The target is a DUF4224 domain-containing protein from Comamonadaceae.

Target sequence: MAVASPFLTEAEIDQLTSPVKQHAAQARRLCALLGVKDLPRRPDGLPIVGRALAEERLNQVGSKRPASNAFNWSK

Starting nanobody, numbered sequentially along the chain: QVQLVESGGGLVQAGGSLRLSCAASGSTDNILGPGWYRQAPGKQRELVAAIRFLGSTNYGDFVKGRFTISRGNAKNTVYLQMNSLSVEDTAVYYCAAKKLRFDFSYTTYWGQGTQVTVSS

Co-folded model of the target and the binder:
């Protein structure tokens, strides 16, 4: 298997925060999604997000009742 | 909303191959974790292959390297290449995808399914 980057890419951050485009707003949304108080930022403003933390938190996000008959994703 | 449409199913002889396609339309931003599931008559639905939220792939144990999930160039299409098919692979194959909602939950969207029948 290819080794994944230790940090989320800009494309991954854009996907998780769509349609938010401003990096400061993306950072605030990622803090809320991931359950963290703050995130470090690159000089260009892009949030720096560890891949392991993001995967852990994203696996904890639950489905809404309207899709309760949907199968759980394994892993 | 998101609509998923499967295609490429059909009748195939054991040892043969099929390529399933899943086309997504509608509001496809924030679509995370697309995948393929199958259900044979009298059995519970089981994972075939999925692309996790951050891009890694996950396969059901029965796949044993025979199937490959991939994305199309346009990112709105997901493929399942199925090789070395056996009778045990006969099932309805469903495409599924998760859309992350603004309130930090997700909704799972399912296709209608495509039948794959493997004859001996």
């Amino acid at each position: 298997m290819a080794v994944a980057s230790p940090f989320l890419t800009e494309a991954e951050i854009d996907q998780l925060t769509s349609p938010v485009k401003q990096h400061a707003a993306q950072a605030r949304r990622l803090c809320a999604l991931l359950g963290v108080k703050d995130l470090p930022r690159r000089p260009d403003g892009l949030p720096i997000v560890g891949r392991a933390l993001a995967e852990e938190r994203l696996n904890q996000v639950g489905s809404k009742r309207p899709a309760s008959n949907a199968f759980n994703w394994s892993k | 909303q998101v609509q998923l449409v499967e295609s490429g199913g059909g009748l195939v002889q054991a040892g043969g191959s099929l390529r399933l396609s899943c086309a997504a339309s509608g509001s496809t931003d924030n679509i995370l974790g697309p995948g393929w599931y199958r259900q044979a008559p009298g059995k519970q639905r089981e994972l075939v292959a999925a692309i996790r939220f951050l891009g890694s792939t996950n396969y059901g144990d029965f796949v044993k390297g025979r199937f490959t999930i991939s994305r199309g160039n346009a990112k709105n299409t997901v493929y399942l290449q199925m090789n070395s098919l056996s009778v045990e692979d006969t099932a309805v194959y469903y495409c599924a995808a998760k859309k992350l909602r603004f309130d930090f939950s997700y909704t799972t969207y399912w296709g209608q399914g495509t039948q794959v029948t493997v004859s001996s």

All structures and binding outcomes here are computer predictions, and none has been measured experimentally.

The first step changes the nanobody's CDR3 with Lys98→Trp, and the result scores below the starting design. A flexible, positively charged side chain gives way to a rigid, bulky ring system. Neither version can be placed reliably on the target, so no particular contact accounts for the drop. The starting sequence remains the working design.

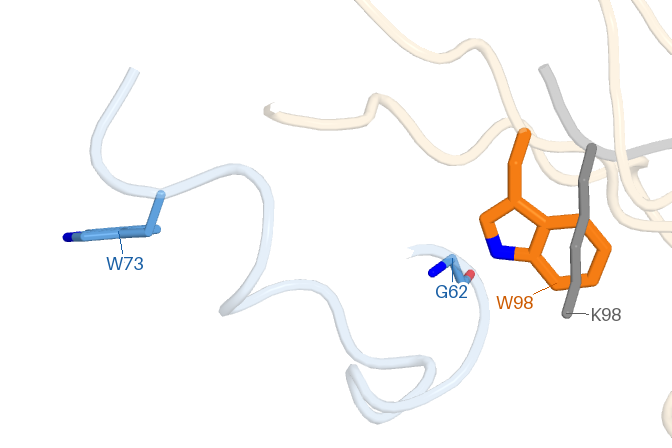
Binder Lys98→Trp with target Gly62 and Trp73, showing the old side chain in gray, the new one in orange and the target's residues in blue. The close-ups each come from a single predicted structure, whose polar contacts are dashed; the text follows the consensus of the predictions, so the two can differ.

Arg52→Gly in CDR2, made together with Lys98→Thr, is predicted to be harmful. The pair removes two long, positively charged side chains from the binder, and glycine also tends to loosen a backbone. With the binding geometry unresolved, the loss could come from either change or both, and neither is kept.

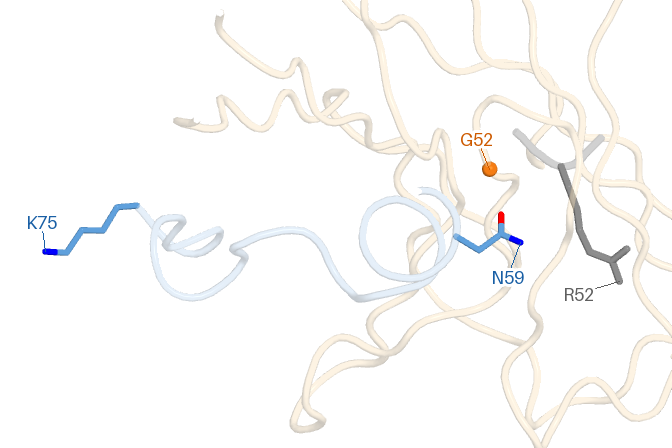
Binder Arg52→Gly, shown with target Asn59 and Lys75.

The next step combines Asn30→Thr in CDR1 with Thr107→Glu in CDR3, and scores about level with the working design. One change exchanges small polar side chains, while the other adds a negative charge. There are no dependable contacts to compare, and the pair is not carried forward.

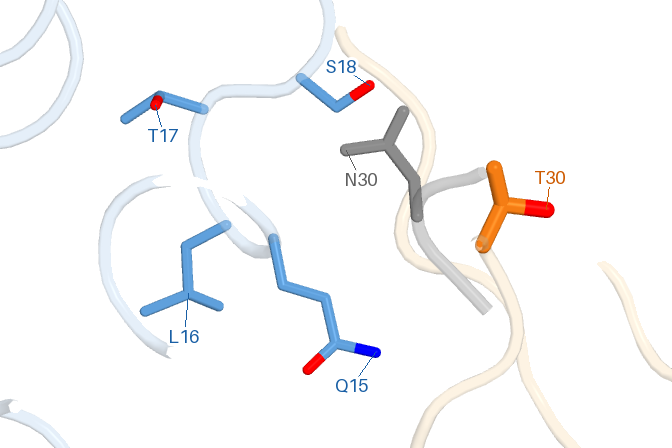
Binder Asn30→Thr beside target Gln15, Leu16, Thr17 and Ser18.

Leu54→Val in CDR2 and Ala96→Leu in CDR3 are together predicted to be tolerated. Both binder positions stay hydrophobic, with the first shrinking and the second growing. The placement is still uncertain, and two neutral changes cannot be told apart from two that cancel. The working design stays as it is.

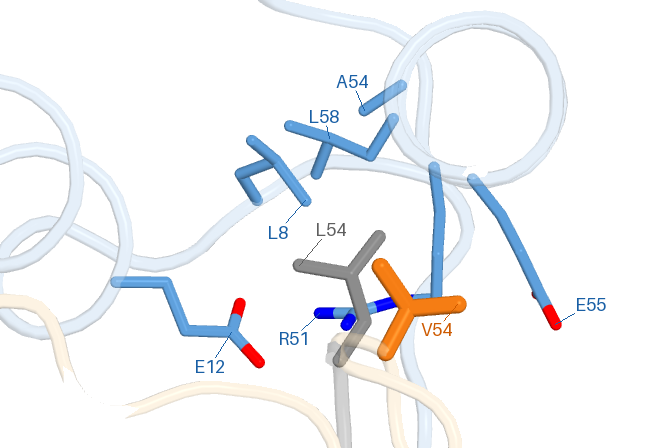
Binder Leu54→Val among target Leu8, Glu12, Arg51, Ala54, Glu55 and Leu58.

With Leu100→Phe in CDR3, the nanobody is a poorer predicted binder. Both side chains are hydrophobic, so the size or flat shape of the ring may be the difficulty, although no reliable complex supports that inference. Leu100 is retained.

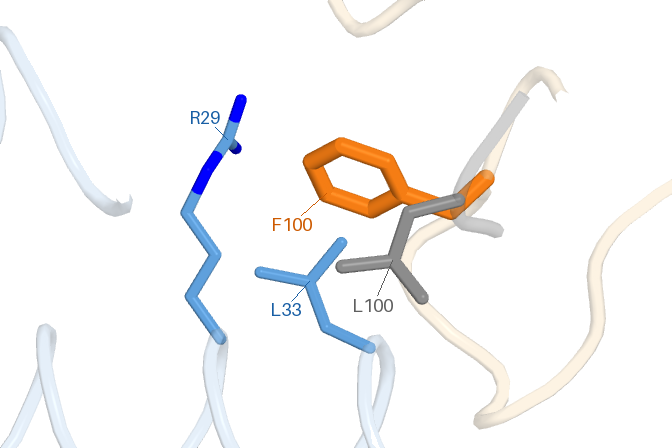
Binder Leu100→Phe with target Arg29 and Leu33, the old binder superimposed on the new pose.

Asn30→Asp is predicted to be harmless, but brings no gain. Aspartate has nearly the shape of asparagine and adds a negative charge to CDR1. The nanobody still finds no well-defined position on the target, and the change is set aside.

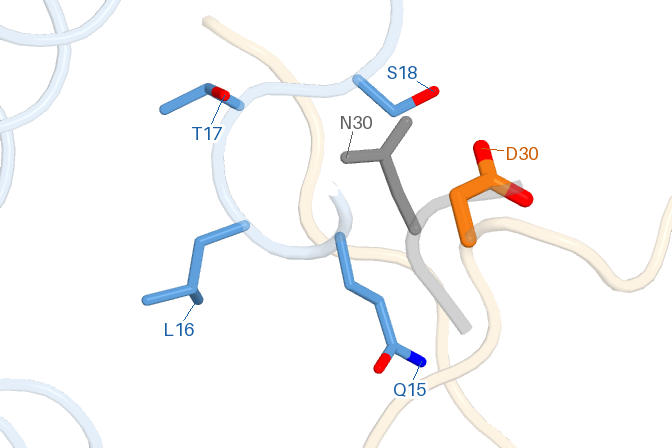
Binder Asn30→Asp alongside the target stretch from Gln15 to Ser18.

Phe102→Trp in CDR3 scores about the same as the working design. The side chain remains aromatic while gaining bulk and a hydrogen-bond donor, but the modelled complex is too uncertain to show whether either is used. The binder keeps Phe102.

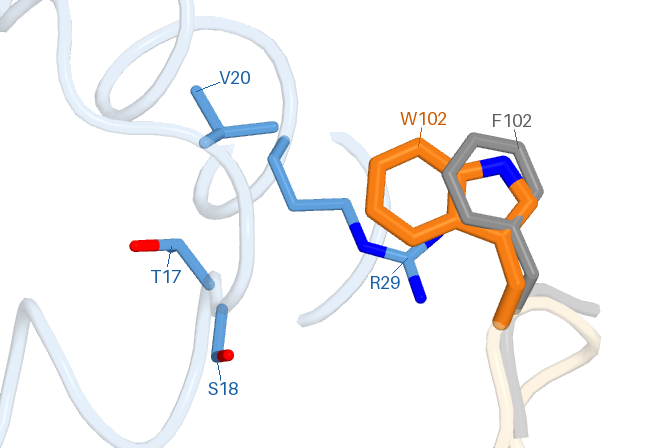
Binder Phe102→Trp, drawn with target Thr17, Ser18, Val20 and Arg29.

Lys98→Met is predicted to be damaging and is dropped. Methionine preserves much of lysine's length and flexibility but lacks its charged amine. Since the variants carrying tryptophan or threonine here also fall behind, the amine may be what matters. That reading rests on chemistry, as there is no trustworthy structure and threonine comes with a second change.

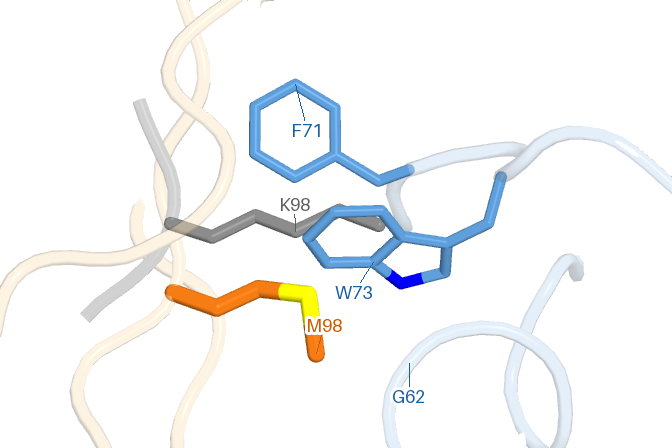
Binder Lys98→Met with target Gly62, Phe71 and Trp73.

Asn30→Ser leaves the prediction essentially unchanged, and Asn30 stays. Serine, aspartate and, as part of a pair, threonine all appear acceptable at this binder position. Because none of these designs docks convincingly, that tolerance says little about what the residue would do in a settled interface.

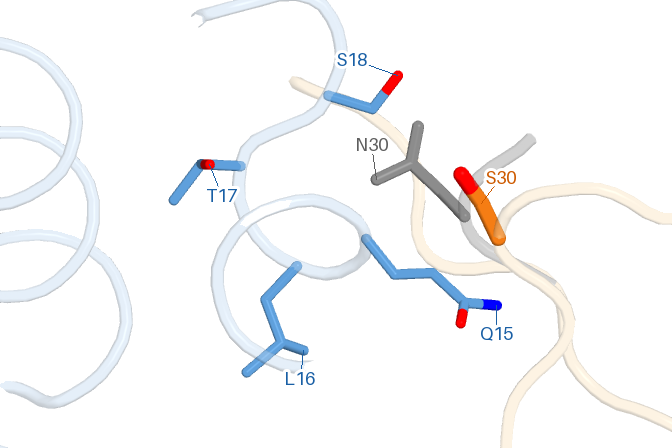
Binder Asn30→Ser next to target Gln15, Leu16, Thr17 and Ser18.

Pro34→Tyr in CDR1, combined with Arg101→Trp in CDR3, gives a better predicted binder, which becomes the working design. The complex is now defined well enough to read its contacts. Binder Tyr34 only grazes target Trp73, and binder Trp101 has just a marginal contact with target Arg29, so direct packing hardly explains the gain. One possibility is that replacing proline, which restricts the backbone and lacks an amide hydrogen, lets the neighbouring binder residues arrange themselves better. This step alone cannot divide the credit between the two changes.

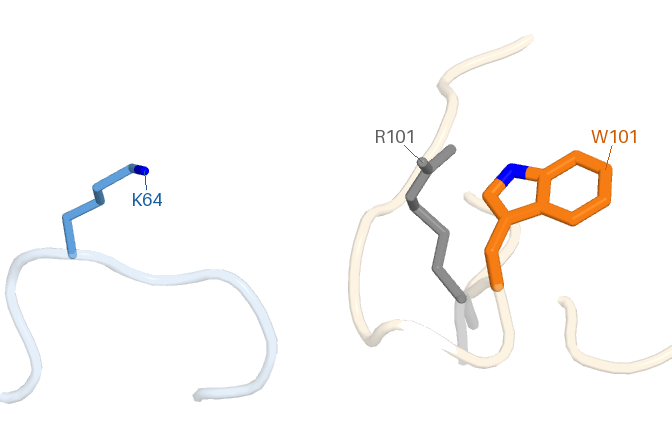
Binder Arg101→Trp, shown with target Lys64.

Phe53→Tyr in CDR2 scores below the new working design. Binder Phe53 rests against Glu12, Gln15 and Leu16 on a target helix. Tyrosine keeps the first two contacts but loses Leu16, and binder Asp29 loses both its hydrogen bond and its packing with target Ser18. The added hydroxyl plausibly suits the leucine surface poorly, shifting the ring and disturbing CDR1 as well. Phe53 is kept.

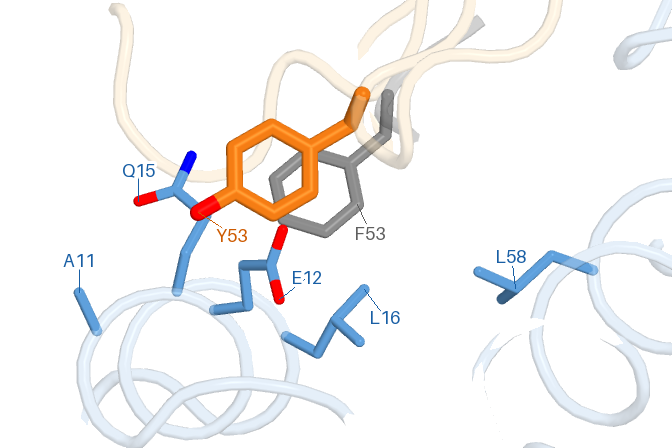
Binder Phe53→Tyr with target Ala11, Glu12, Gln15, Leu16 and Leu58.

Making Tyr34→Phe and Leu100→Asn in one step is predicted to be harmful. Beforehand, binder Leu100 lies against target Leu33 and binder Tyr34 brushes target Trp73. Afterwards, the nanobody can no longer be positioned with confidence. Putting a polar amide into a leucine-to-leucine contact is a plausible cause, though the loss of the tyrosine hydroxyl is not tested separately. Both changes are discarded.

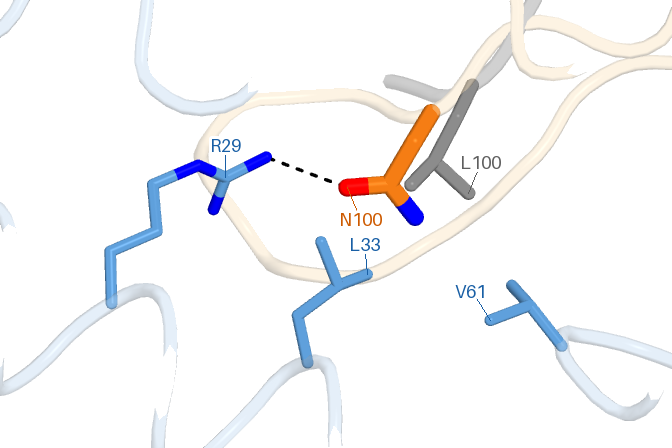
Binder Leu100→Asn, drawn with target Arg29, Leu33 and Val61.

Tyr106→Thr in CDR3 is predicted to be advantageous and joins the working design. The tyrosine makes only slight contact with target Val61, whereas the smaller threonine packs against it. Elsewhere, binder Leu32 gains contact with target Trp73. The binder's framework residue Tyr37 moves its packing from target Trp73 to Phe71 and forms a hydrogen bond to the backbone of target Asn72, while binder Arg52 gives up its contact with Phe71. A compact, branched side chain seems to fit better beside Val61, which may let the target's C-terminal loop settle differently on the nanobody.

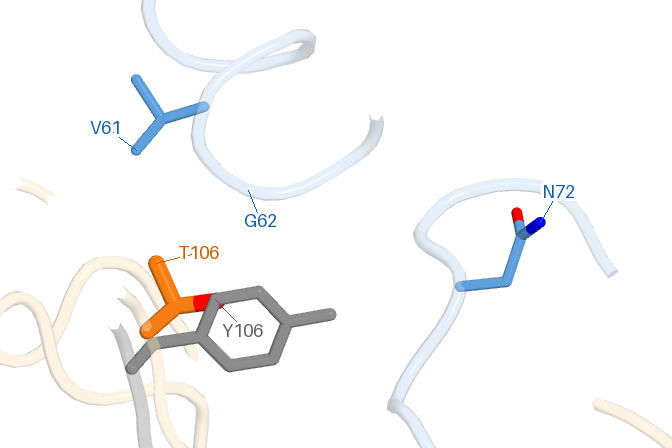
Binder Tyr106→Thr beside target Val61, Gly62 and Asn72.

Leu32→Phe and Gly35→Lys, both in CDR1, together score far below the working design. Binder Leu32 sits against target Val61 and Trp73, and binder Gly35 lies at the very edge of contact with target Phe71. In the variant, Phe32 merely skims target Leu58 and Lys35 finds no consistent partner. The nanobody shifts on the target: its Tyr37 loses the hydrogen bond to the Asn72 backbone and the contact with Lys75, and its Leu47 comes away from target Ser74. The added bulk probably crowds the surface that receives this target loop, but either change could be responsible. Neither is adopted.

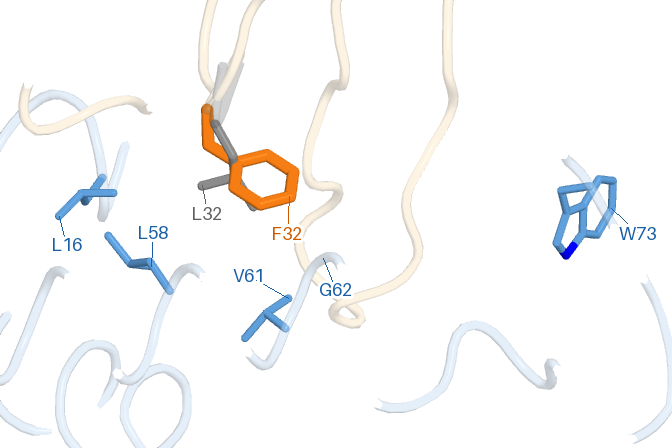
Binder Leu32→Phe among target Leu16, Leu58, Val61, Gly62 and Trp73.

Trp101→Arg, which restores the starting residue, is predicted to be helpful and is carried forward. In place of tryptophan's glancing contact with target Arg29, the backbone of binder Arg101 forms a hydrogen bond to that residue. Binder Asn30 also gains a backbone-to-backbone hydrogen bond with target Gln15 and a hydrogen bond to the backbone of target Ser18, although binder Arg52 stops packing against target Glu55. Since the new bond at position 101 uses the main chain, the benefit may lie in the shape of the loop more than in arginine's charge. The result also suggests that Pro34→Tyr is the useful half of the earlier pair.

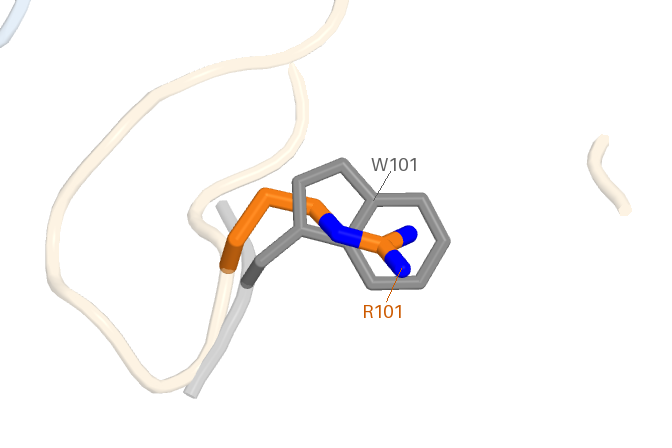
Binder Trp101→Arg, with no target residue near enough to be drawn.

Tyr34→Asn is predicted to be tolerated, scoring about level with the working design. Either side chain makes only light contact with target Phe71 and Trp73. The variant loses the packing of binder Tyr37 against target Lys75 and of binder Leu47 against target Ser74, along with the hydrogen bond from binder Arg45 to target Asn69, at no evident cost. An aromatic ring thus appears unnecessary at position 34, in keeping with the idea that removing proline is what counts. Tyr34 stays in place.

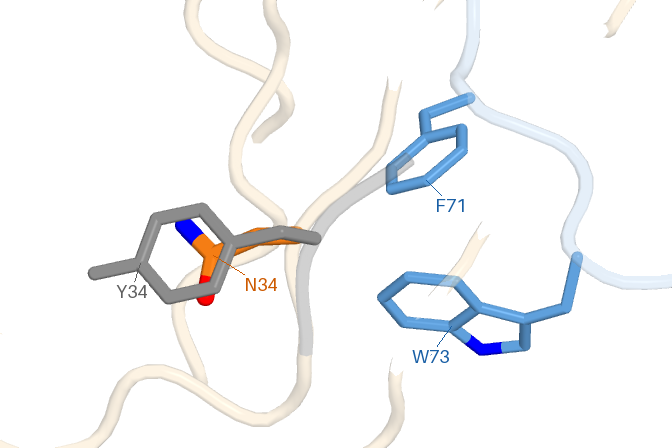
Binder Tyr34→Asn with target Phe71 and Trp73.

Arg52→Ser makes a poorer predicted binder. Binder Arg52 hydrogen-bonds to target Asn59 and lies against both Asn59 and Trp73, whereas serine bonds to target Glu55 instead. The backbone of binder Ile31 gains a hydrogen bond to target Gln15, but binder Tyr37 loses its contacts with target Asn72 and Lys75, and binder Arg45 loses its bond to target Asn69. Arginine's length probably lets it bridge the target's helix and C-terminal loop as a short residue cannot. The earlier drop with glycine here, in a double change, agrees with that view. Arg52 is retained.

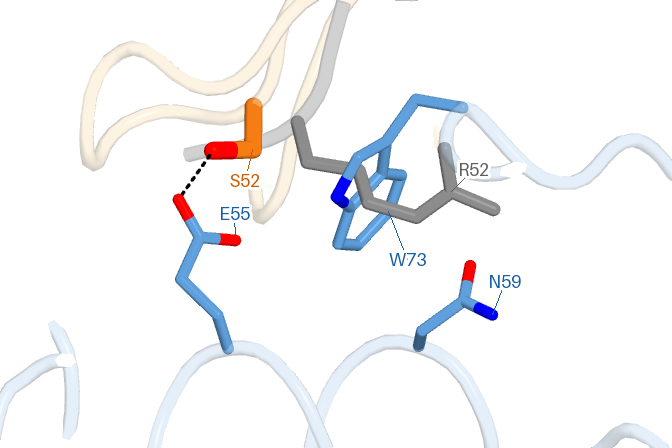
Binder Arg52→Ser, shown with target Glu55, Asn59 and Trp73.

The best design overall is the starting nanobody with Pro34→Tyr and Tyr106→Thr. It scores far above the start, and its interface is predicted with moderate confidence.

Final sequence: QVQLVESGGGLVQAGGSLRLSCAASGSTDNILGYGWYRQAPGKQRELVAAIRFLGSTNYGDFVKGRFTISRGNAKNTVYLQMNSLSVEDTAVYYCAAKKLRFDFSTTTYWGQGTQVTVSS

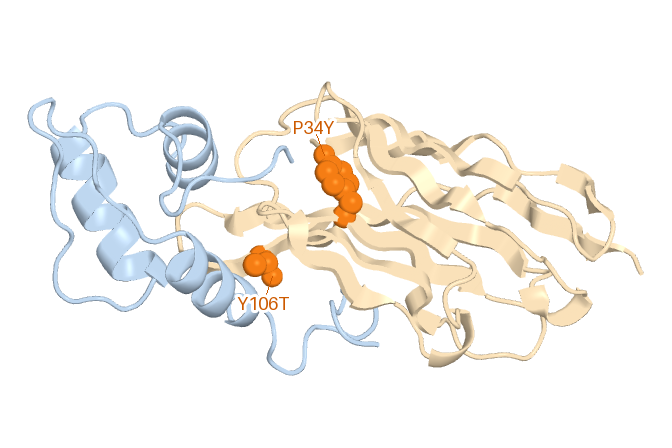
The whole final complex, with the target in pale blue, the binder in pale orange and the side chains that differ from the start as orange spheres.

The predictions favor a binder that covers the target's helices with well-fitted hydrophobic side chains. Binder Phe53 meets target Glu12, Gln15 and Leu16, and binder Leu54 fills a patch that includes target Leu8, Ala54 and Leu58. In CDR3, Leu100 and Phe104 cover target Leu33, Phe102 lies against target Pro19 and Arg29, and a compact Thr106 suits target Val61. Hydrogen bonds border this packing: binder Asp29 and Asn30 engage target Gln15 and Ser18, binder Ser56 engages target Glu55, and the backbone of binder residues 101 and 102 holds target Arg29.

They also favor a surface that receives the target's loop from Asn69 to Lys75, especially Phe71 and Trp73. On the binder, Leu32, Tyr37, Ala50, Ala96 and Thr108 pack around those two rings, with framework residues Arg45, Leu47 and Trp110 along the flanks. Long, positively charged side chains that can both pack and donate hydrogen bonds are preferred at binder positions 52 and 98. Many of the other contacts are seen in the model without being tested by a single change.

On the binder, the predictions argue against a hydroxyl on the ring at 53, phenylalanine at 100, tryptophan at 101, tyrosine at 106, a short residue at 52 and the loss of lysine at 98. Less directly, since the evidence comes from paired changes, they discourage a polar residue at 100, added bulk at 32 and 35, and proline at 34, where tyrosine and asparagine serve about equally well.